Q: What is the target?

A: It is a DUF1653 domain-containing protein from an unclassified Synechococcus. All structures and binding effects discussed here are model predictions, not experimental findings.

Q: The target sequence is: MTDNDPQFQSHPEQGCIGWLVNTNRHQVVHYRPDPAPENAGWVLIRTYHYNPPRPPEPLNHRRVPYEDAIQTWTMMLKSGWRPCRAPAR

The starting antibody Fv is: VH: QVQLVQSGAEVKKPGSSVKVSCKASGGDFNLDSTHWVRQAPGQGLEWIGRIIPLLDMTNYNQKFKGRATITADKSTSTAYMELSSLRSEDTAVYYCARYLFKKKRGLTYWGQGTLVTVSS VL: QIQLTQSPSSLSASVGDRVTITCSASSSVKYLYWYQQKPGKAPKAWIYYASNLHSGVPSRFSGSGSGTDYTLTISSLQPEDFATYYCQQSRSGIYTFGGGTKVEIK

Structure prediction before any mutation:
């Protein structure tokens, strides 16, 4: 439940990379390399409820190998998701 | 059709650095990975590392960690490999190669190679 | 890091001979690839997923194996098959090449 903070904001170096939005679904998703050294080659995917002007609210997250993450990214782009900047408050 | 064009040959002194470029056309530069592989005279292929530009995600052969830096410029579809603290053993042909995510068939496209000669 | 050991390191054979090259991994690998390289040229992707030929690769080439042991076979060696052959695997974004097998025509 730590991701329910309305102040959740990506780091500046993360804010322009790896975000997809689908306003019809009221969701935004963030892809990032898993920071743990033992998980090299894995991607952390976080999903948020997105209903501006409210801050994004965490919904779920999962870890996948990078090839699966790239496949998911590609399929999401074909399904109405678009790249975006990290959502602000 | 993917094409990779590398920068020209370099002659360097020990202790210096070299930065080789690899401009890609075709494919999806951001989603596909760019790899760097070198080959010393008379020797086999040695993988240096790779980058996936979409997530700025890199992986390196441990042998080169601390000396090799791989970067990408998405606006020009160009990858770079910089190798620092050069020694004579670093004399090699340096190749870039592409793994196409949609095809998943290994390193299918290769640049022409860049000869880096390190001598005093 | 997985080590790939190719055998032999070099061989000489006559036109028409059957040639077999092996690639042994230090632990099980999921996907194994083969590359052909001629002198002065970049490597060419040759076989993917152990047994699938890339486009343009002659049918006299075949690949087999699983787990730790893989082979590349040329059923009837031709003069244009003079080259060095490399196996390659990847795991968690780390790539490894075998040491290569140089094939020379007598």
């Amino acid at each position: 439940m730590t991701d329910n903070d309305p102040q959740f904001q990506s780091h500046p170096e993360q804010g322009c990379i790896g975000w997809l939005v689908n306003t019809n679904r009221h969701q935004v998703v963030h892809y990032r390399p898993d920071p743990a050294p033992e998980n090299a080659g894995w991607v952390l995917i976080r999903t948020y409820h997105y209903n501006p002007p409210r801050p994004p609210e965490p919904l779920n997250h999962r870890r996948v190998p990078y090839e699966d993450a790239i496949q998911t990214w590609t399929m999401m782009l074909k399904s109405g998701w678009r790249p975006c900047r990290a959502p602000a408050r | 059709q993917v094409q990779l064009v590398q920068s020209g040959a370099e002659v360097k002194k020990p202790g210096s650095s070299v930065k080789v470029s690899c401009k890609a056309s075709g494919g999806d530069f951001n989603l596909d990975s760019t790899h760097w592989v070198r080959q010393a005279p008379g020797q086999g292929l040695e993988w240096i590392g790779r980058i996936i530009p979409l997530l700025d995600m890199t992986n390196y052969n441990q042998k080169f960690k601390g000396r090799a830096t791989i970067t990408a410029d998405k606006s020009t579809s160009t990858a770079y490999m910089e190798l620092s603290s050069l020694r004579s053993e670093d004399t090699a042909v340096y190749y870039c190669a592409r793994y196409l995510f949609k095809k998943k068939r290994g390193l299918t496209y290769w640049g022409q190679g860049t000869l880096v000669t390190v001598s005093s | 890091q997985i080590q790939l050991t190719q055998s032999p390191s070099s061989l000489s054979a006559s036109v028409g001979d059957r040639v077999t090259i092996t690639c042994s991994a230090s632990s099980s690998v999921k996907y194994l690839y083969w590359y052909q390289q001629k002198p002065g040229k970049a490597p060419k992707a040759w076989i993917y997923y152990a047994s699938n030929l890339h486009s343009g690769v002659p049918s006299r080439f075949s690949g087999s194996g699983s787990g730790t042991d893989y082979t590349l076979t040329i059923s009837s060696l031709q003069p244009e098959d003079f080259a060095t052959y490399y196996c390659q695997q990847s795991r968690s974004g780390i790539y490894t090449f075998g040491g290569g097998t140089k094939v020379e025509i007598k």

Where do they meet?

A: The site is a helical stretch from Y66 to T74, with neighboring strand and loop residues. Antibody residues carry HC or LC for heavy or light chain, and unprefixed residues are the target's. Numbering is sequential along each chain. Each mutant is built on and compared with the reference, the best design so far.

Q: Take HC L54K/D56F in CDR-H2, where the leucine rests on W73 and the aspartate grazes I17. Is this mutant predicted to bind less well than the start?

A: Yes, far less well, and no reliable pose emerges. A charge against W73 may be costly, but either mutation could be responsible.

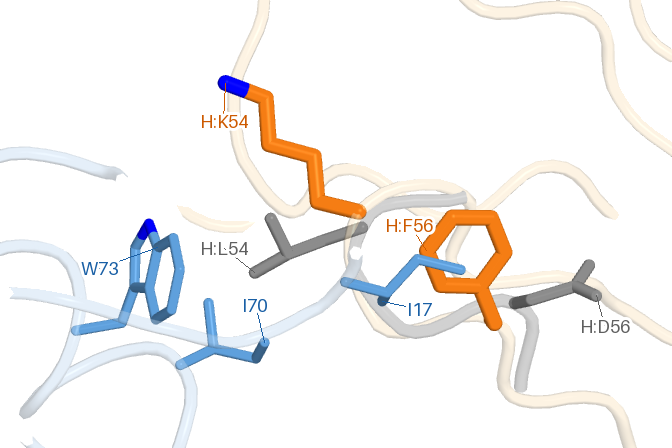
HC L54K/D56F is shown with old side chains in gray, new ones in orange, and target I17, I70 and W73 in blue. These views use one predicted model apiece and draw its polar contacts as dashes; the text goes by what most predictions agree on, which may be fewer bonds.

Q: HC Y99 in CDR-H3 hydrogen-bonds to E67. Is the binder improved by HC Y99H?

A: It appears not; predicted binding hardly changes. Histidine makes no lasting contact, but HC L31 picks up T74, which may compensate.

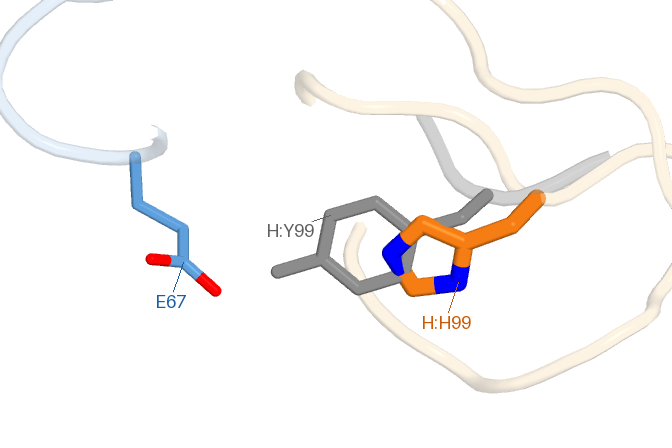
HC Y99H is shown beside E67.

Q: HC L31 in CDR-H1 touches I70, and HC M57 in CDR-H2 touches P33, G41 and Y66. What affinity change is expected for HC L31W/M57F?

A: A large decrease, with no dependable pose. One or both aromatics may be too bulky for spaces that suit more flexible side chains.

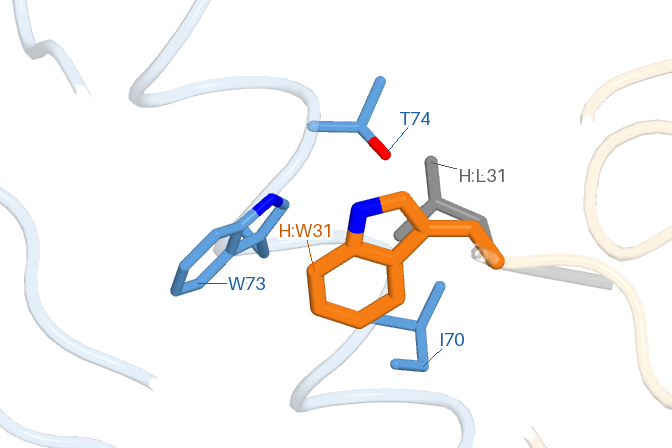
HC L31W is shown with I70, W73 and T74.

Q: In HC D56P/K104E, the old aspartate brushes I17 and the CDR-H3 lysine brushes E67. Is this mutant affinity-enhancing, affinity-reducing or neutral?

A: Strongly affinity-reducing, by prediction, and its placement is uncertain. Proline could distort CDR-H2 and glutamate could repel E67, but the effects cannot be separated.

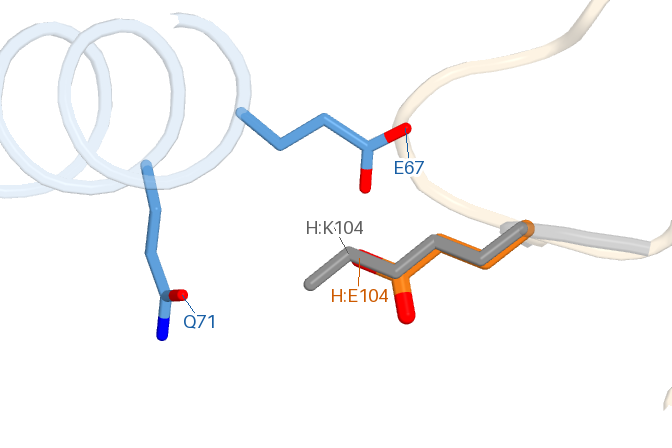
HC K104E is shown with E67 and Q71.

Q: HC L55 in CDR-H2 lies against Y31, P33 and V43. Does HC L55G gain or lose affinity?

A: It loses a great deal of predicted affinity and has no settled pose. Removing the side chain probably leaves this hydrophobic patch uncovered and loosens the loop.

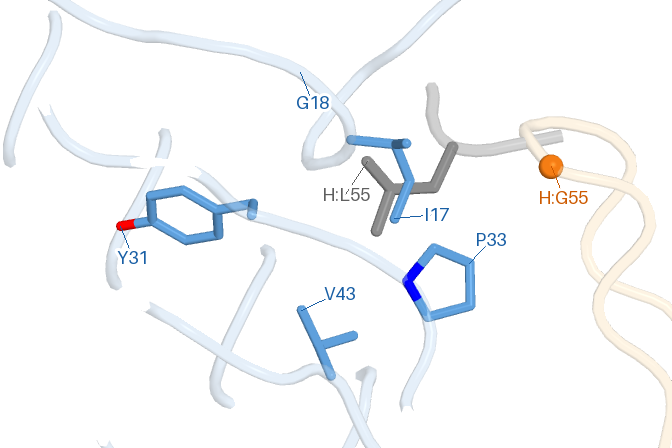
HC L55G is shown with I17, G18, Y31, P33 and V43.

Q: HC F101 in CDR-H3 presses against E67 and I70. Does HC F101R bind less well than the reference?

A: Yes, less well in the prediction, with no trustworthy pose. Although arginine could pair with E67, the ring's nonpolar contact with I70 may matter more.

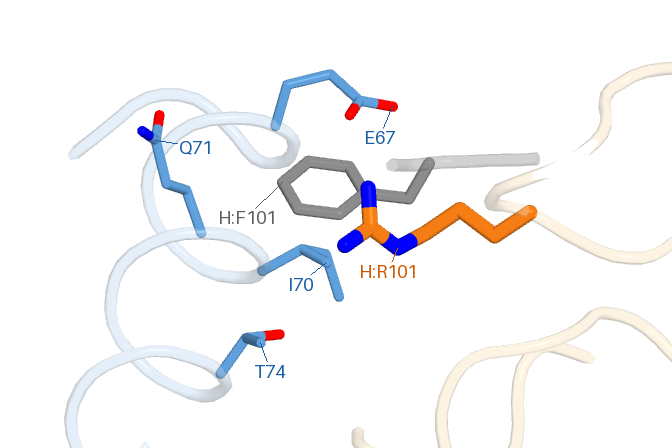
HC F101R is shown with E67, I70, Q71 and T74.

Q: LC S92 in CDR-L3 only skims A40 and G41. Does LC S92G improve the binder?

A: Apparently not; computed binding stays about level. Glycine skims the same residues, suggesting that the serine side chain contributes little.

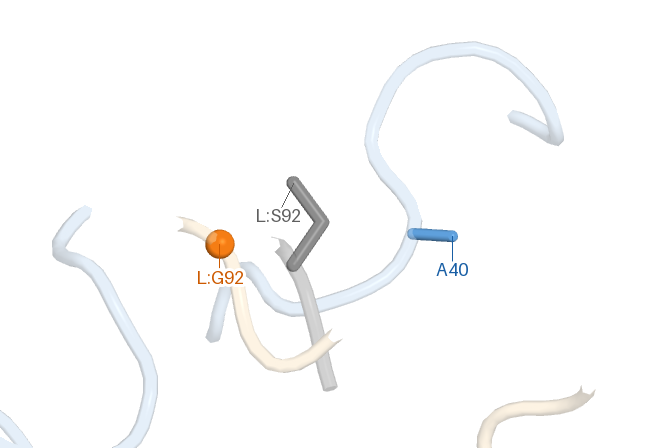
LC S92G is shown beside A40.

Q: HC L55 covers Y31, P33 and V43, while HC N59, also in CDR-H2, has no consistent contact. What is expected for HC L55F/N59D?

A: An increase in predicted affinity, making this the reference. Phenylalanine keeps Y31 and V43, gives up P33 and reaches A69, I70 and W73, while aspartate lightly meets A40 and G41. The ring plausibly helps by bridging strands and helix, though this pair alone cannot assign credit.

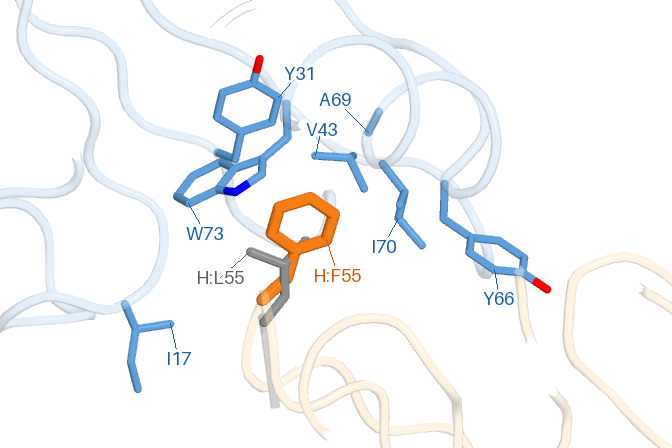
HC L55F is shown with I17, Y31, V43, Y66, A69, I70 and W73.

Q: HC R105 in CDR-H3 makes no stable contact with the target. How would you classify HC R105K?

A: Neutral, as modelled, so it is not kept. Lysine preserves the charge and likewise finds no regular partner.

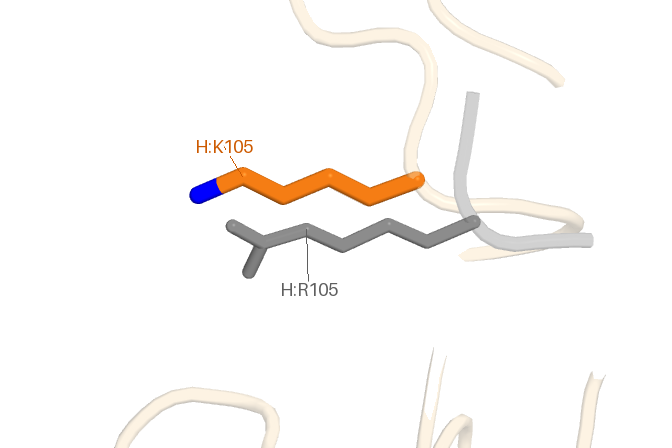
HC R105K is shown with no target residue close enough to draw.

Q: Back at LC S92, with its faint touch on A40 and G41, does LC S92T gain or lose affinity?

A: It gains predicted affinity and becomes the reference. Threonine settles against G41. Elsewhere, HC L54 adds I70, and HC Y99 rests against E67 and recovers the hydrogen bond it had at the start. The extra methyl group may fill a gap by the target's loop and steady the wider interface.

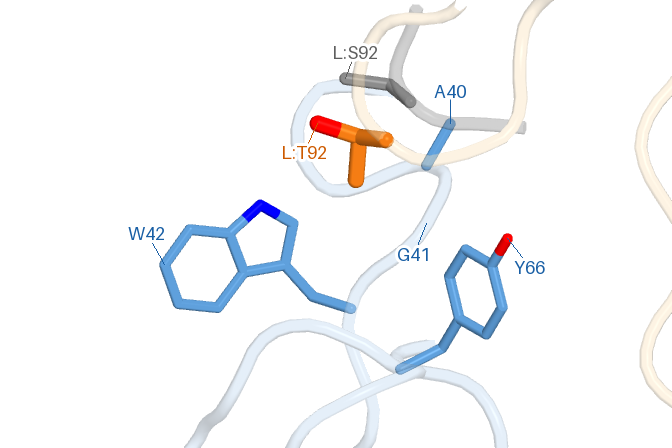
LC S92T is shown with A40, G41, W42 and Y66.

Q: HC D56 now leans on I17, while HC K103 in CDR-H3 has no persistent contact. Does HC D56G/K103M bind less well?

A: Yes, it is predicted to bind far less well. Glycine only grazes I17 and P33, and packing is lost between HC L54 and I70 and between HC Y99 and E67. A slacker CDR-H2 could explain this, although the lost lysine charge may also matter.

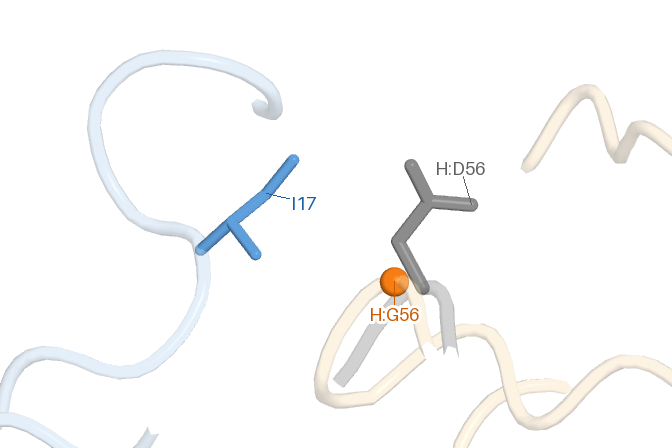
HC D56G is shown beside I17.

Q: HC D59 just reaches A40 and G41. Is the binder improved by reverting it with HC D59N?

A: It appears not; predicted binding worsens. Asparagine touches the same residues as lightly, but packing disappears for HC L31 on T74, HC L54 on I70 and HC Y99 on E67. The aspartate therefore seems to help in its own right, though its local contacts do not explain why.

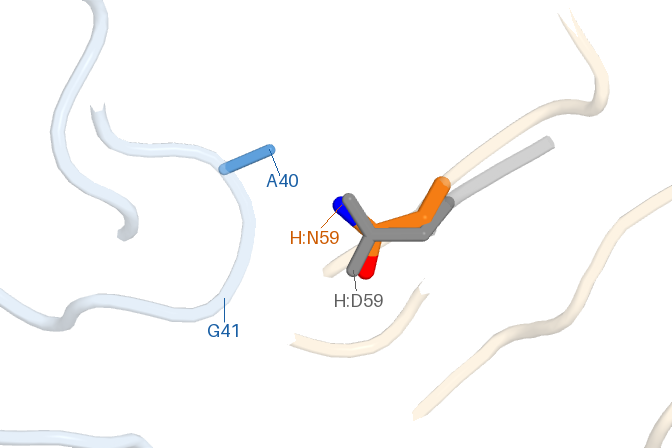
HC D59N is shown with A40 and G41.

Q: HC Y99 both lies against E67 and hydrogen-bonds to it. What change is expected for HC Y99Q?

A: A large decrease in computed affinity, with no reliable pose. Since histidine is tolerated in the starting design, a ring may matter more than hydrogen bonding alone, although the two backgrounds differ.

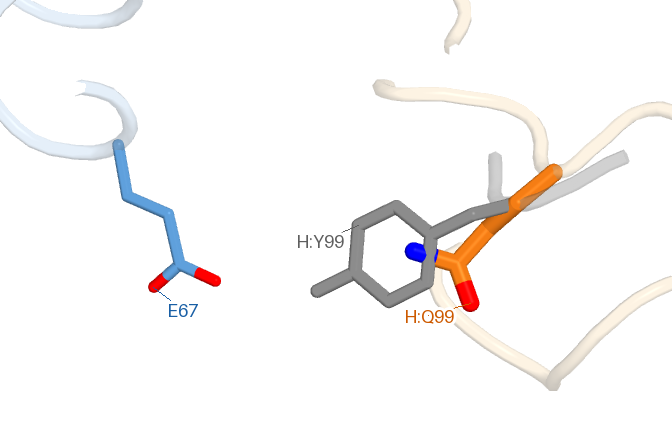
HC Y99Q is shown beside E67.

Q: With HC D56 resting on I17, is HC D56N enhancing, reducing or neutral?

A: It is predicted to be neutral, so the aspartate stays. Asparagine holds the I17 contact, suggesting that shape counts for more than charge here.

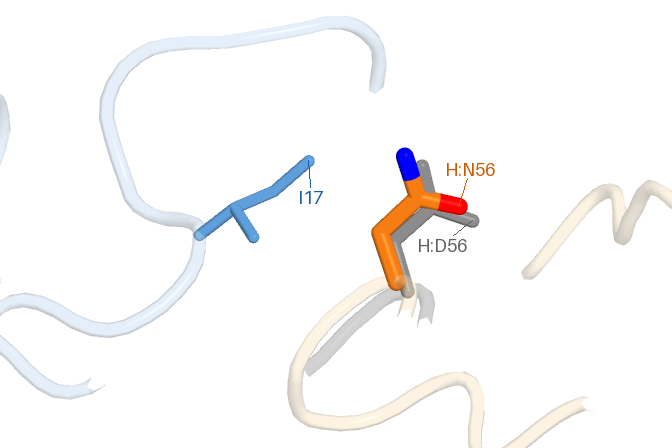
HC D56N is shown beside I17.

Q: HC R50 in CDR-H2 sits against Y66, and HC D59 brushes A40 and G41. Does HC R50S/D59P gain or lose affinity?

A: It loses modelled affinity, and the pose shifts. Serine scarcely reaches Y66, proline meets G41 and Y66, and LC T92 adds W42. Meanwhile HC L31 leaves I70, and HC Y99 and HC F101 stop packing against E67. The new contacts apparently fail to repay those lost on the helix, and either mutation could be the cause.

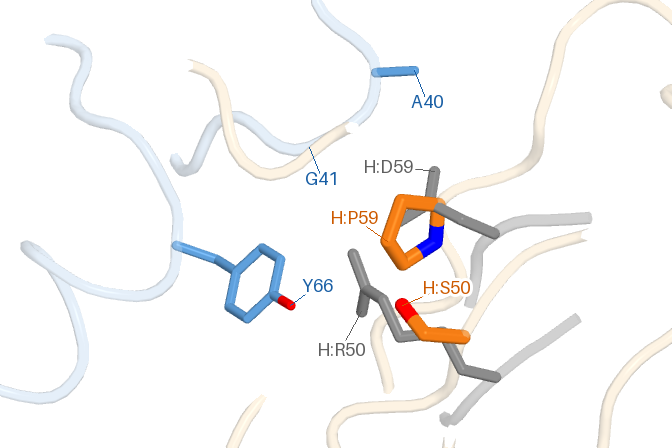
HC R50S/D59P is shown with A40, G41 and Y66.

Q: HC I52 in CDR-H2 also contacts Y66. Does HC I52Y bind less well than the reference?

A: Yes, far less well by prediction, and its pose is unresolved. There is probably too little room beside Y66 for another ring.

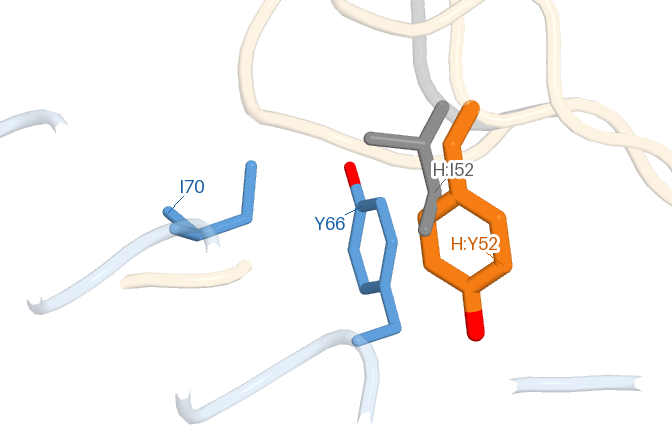
HC I52Y is shown with Y66 and I70.

Q: At that same contact with Y66, is the binder improved by HC I52V?

A: It appears so; predicted binding improves, and this becomes the reference. Valine keeps Y66, HC K104 forms a salt bridge with E67, and LC T92 hydrogen-bonds to the A40 backbone. Trimming one carbon may let the antibody seat more closely, consistent with tyrosine being too large.

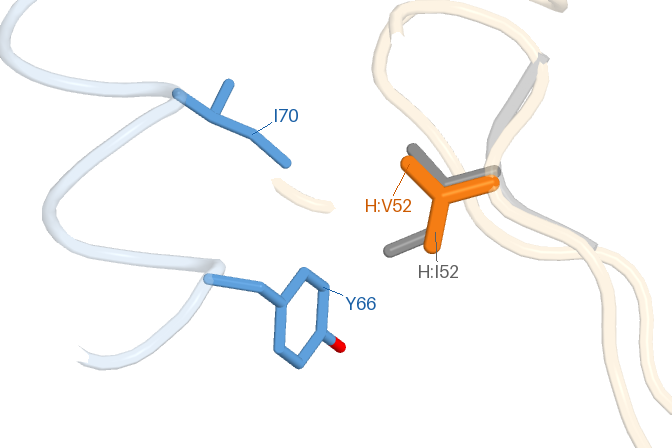
HC I52V is shown with Y66 and I70.

Q: Which design ranks highest overall?

A: The one carrying HC I52V/L55F/N59D and LC S92T. It is predicted to bind far better than the start, with a confidently modelled interface. Its sequence is: VH: QVQLVQSGAEVKKPGSSVKVSCKASGGDFNLDSTHWVRQAPGQGLEWIGRIVPLFDMTDYNQKFKGRATITADKSTSTAYMELSSLRSEDTAVYYCARYLFKKKRGLTYWGQGTLVTVSS VL: QIQLTQSPSSLSASVGDRVTITCSASSSVKYLYWYQQKPGKAPKAWIYYASNLHSGVPSRFSGSGSGTDYTLTISSLQPEDFATYYCQQSRTGIYTFGGGTKVEIK

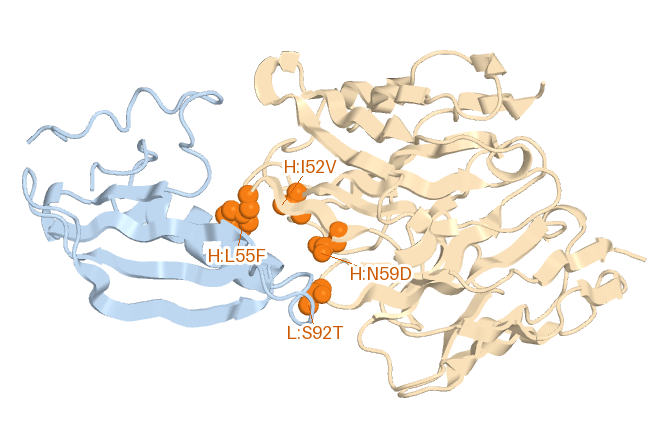
The final complex has the target in pale blue, the binder in pale orange, and side chains that differ from the start as orange spheres.

Q: What does this target want from a binder?

A: The predictions favor hydrophobic cover around I70, supplied by HC L31, HC L54, HC F55 and HC F101, with the HC F55 ring spanning strands and helix. Against Y66 they favor compact HC V52 and flexible HC M57. E67 suits an aromatic hydrogen-bond donor, HC Y99, alongside a positive charge, HC K104. By A40 and G41, the preferences are small, branched, polar LC T92 and acidic HC D59, while aspartate or asparagine serves at HC 56.

They argue against a bulky ring at HC 52, glycine at HC 55, glutamine at HC 99 and arginine at HC 101. Less certainly, because the evidence comes from paired mutations, they discourage lysine at HC 54, aromatics at HC 31 and HC 57, glycine or proline at HC 56, and a negative charge facing E67.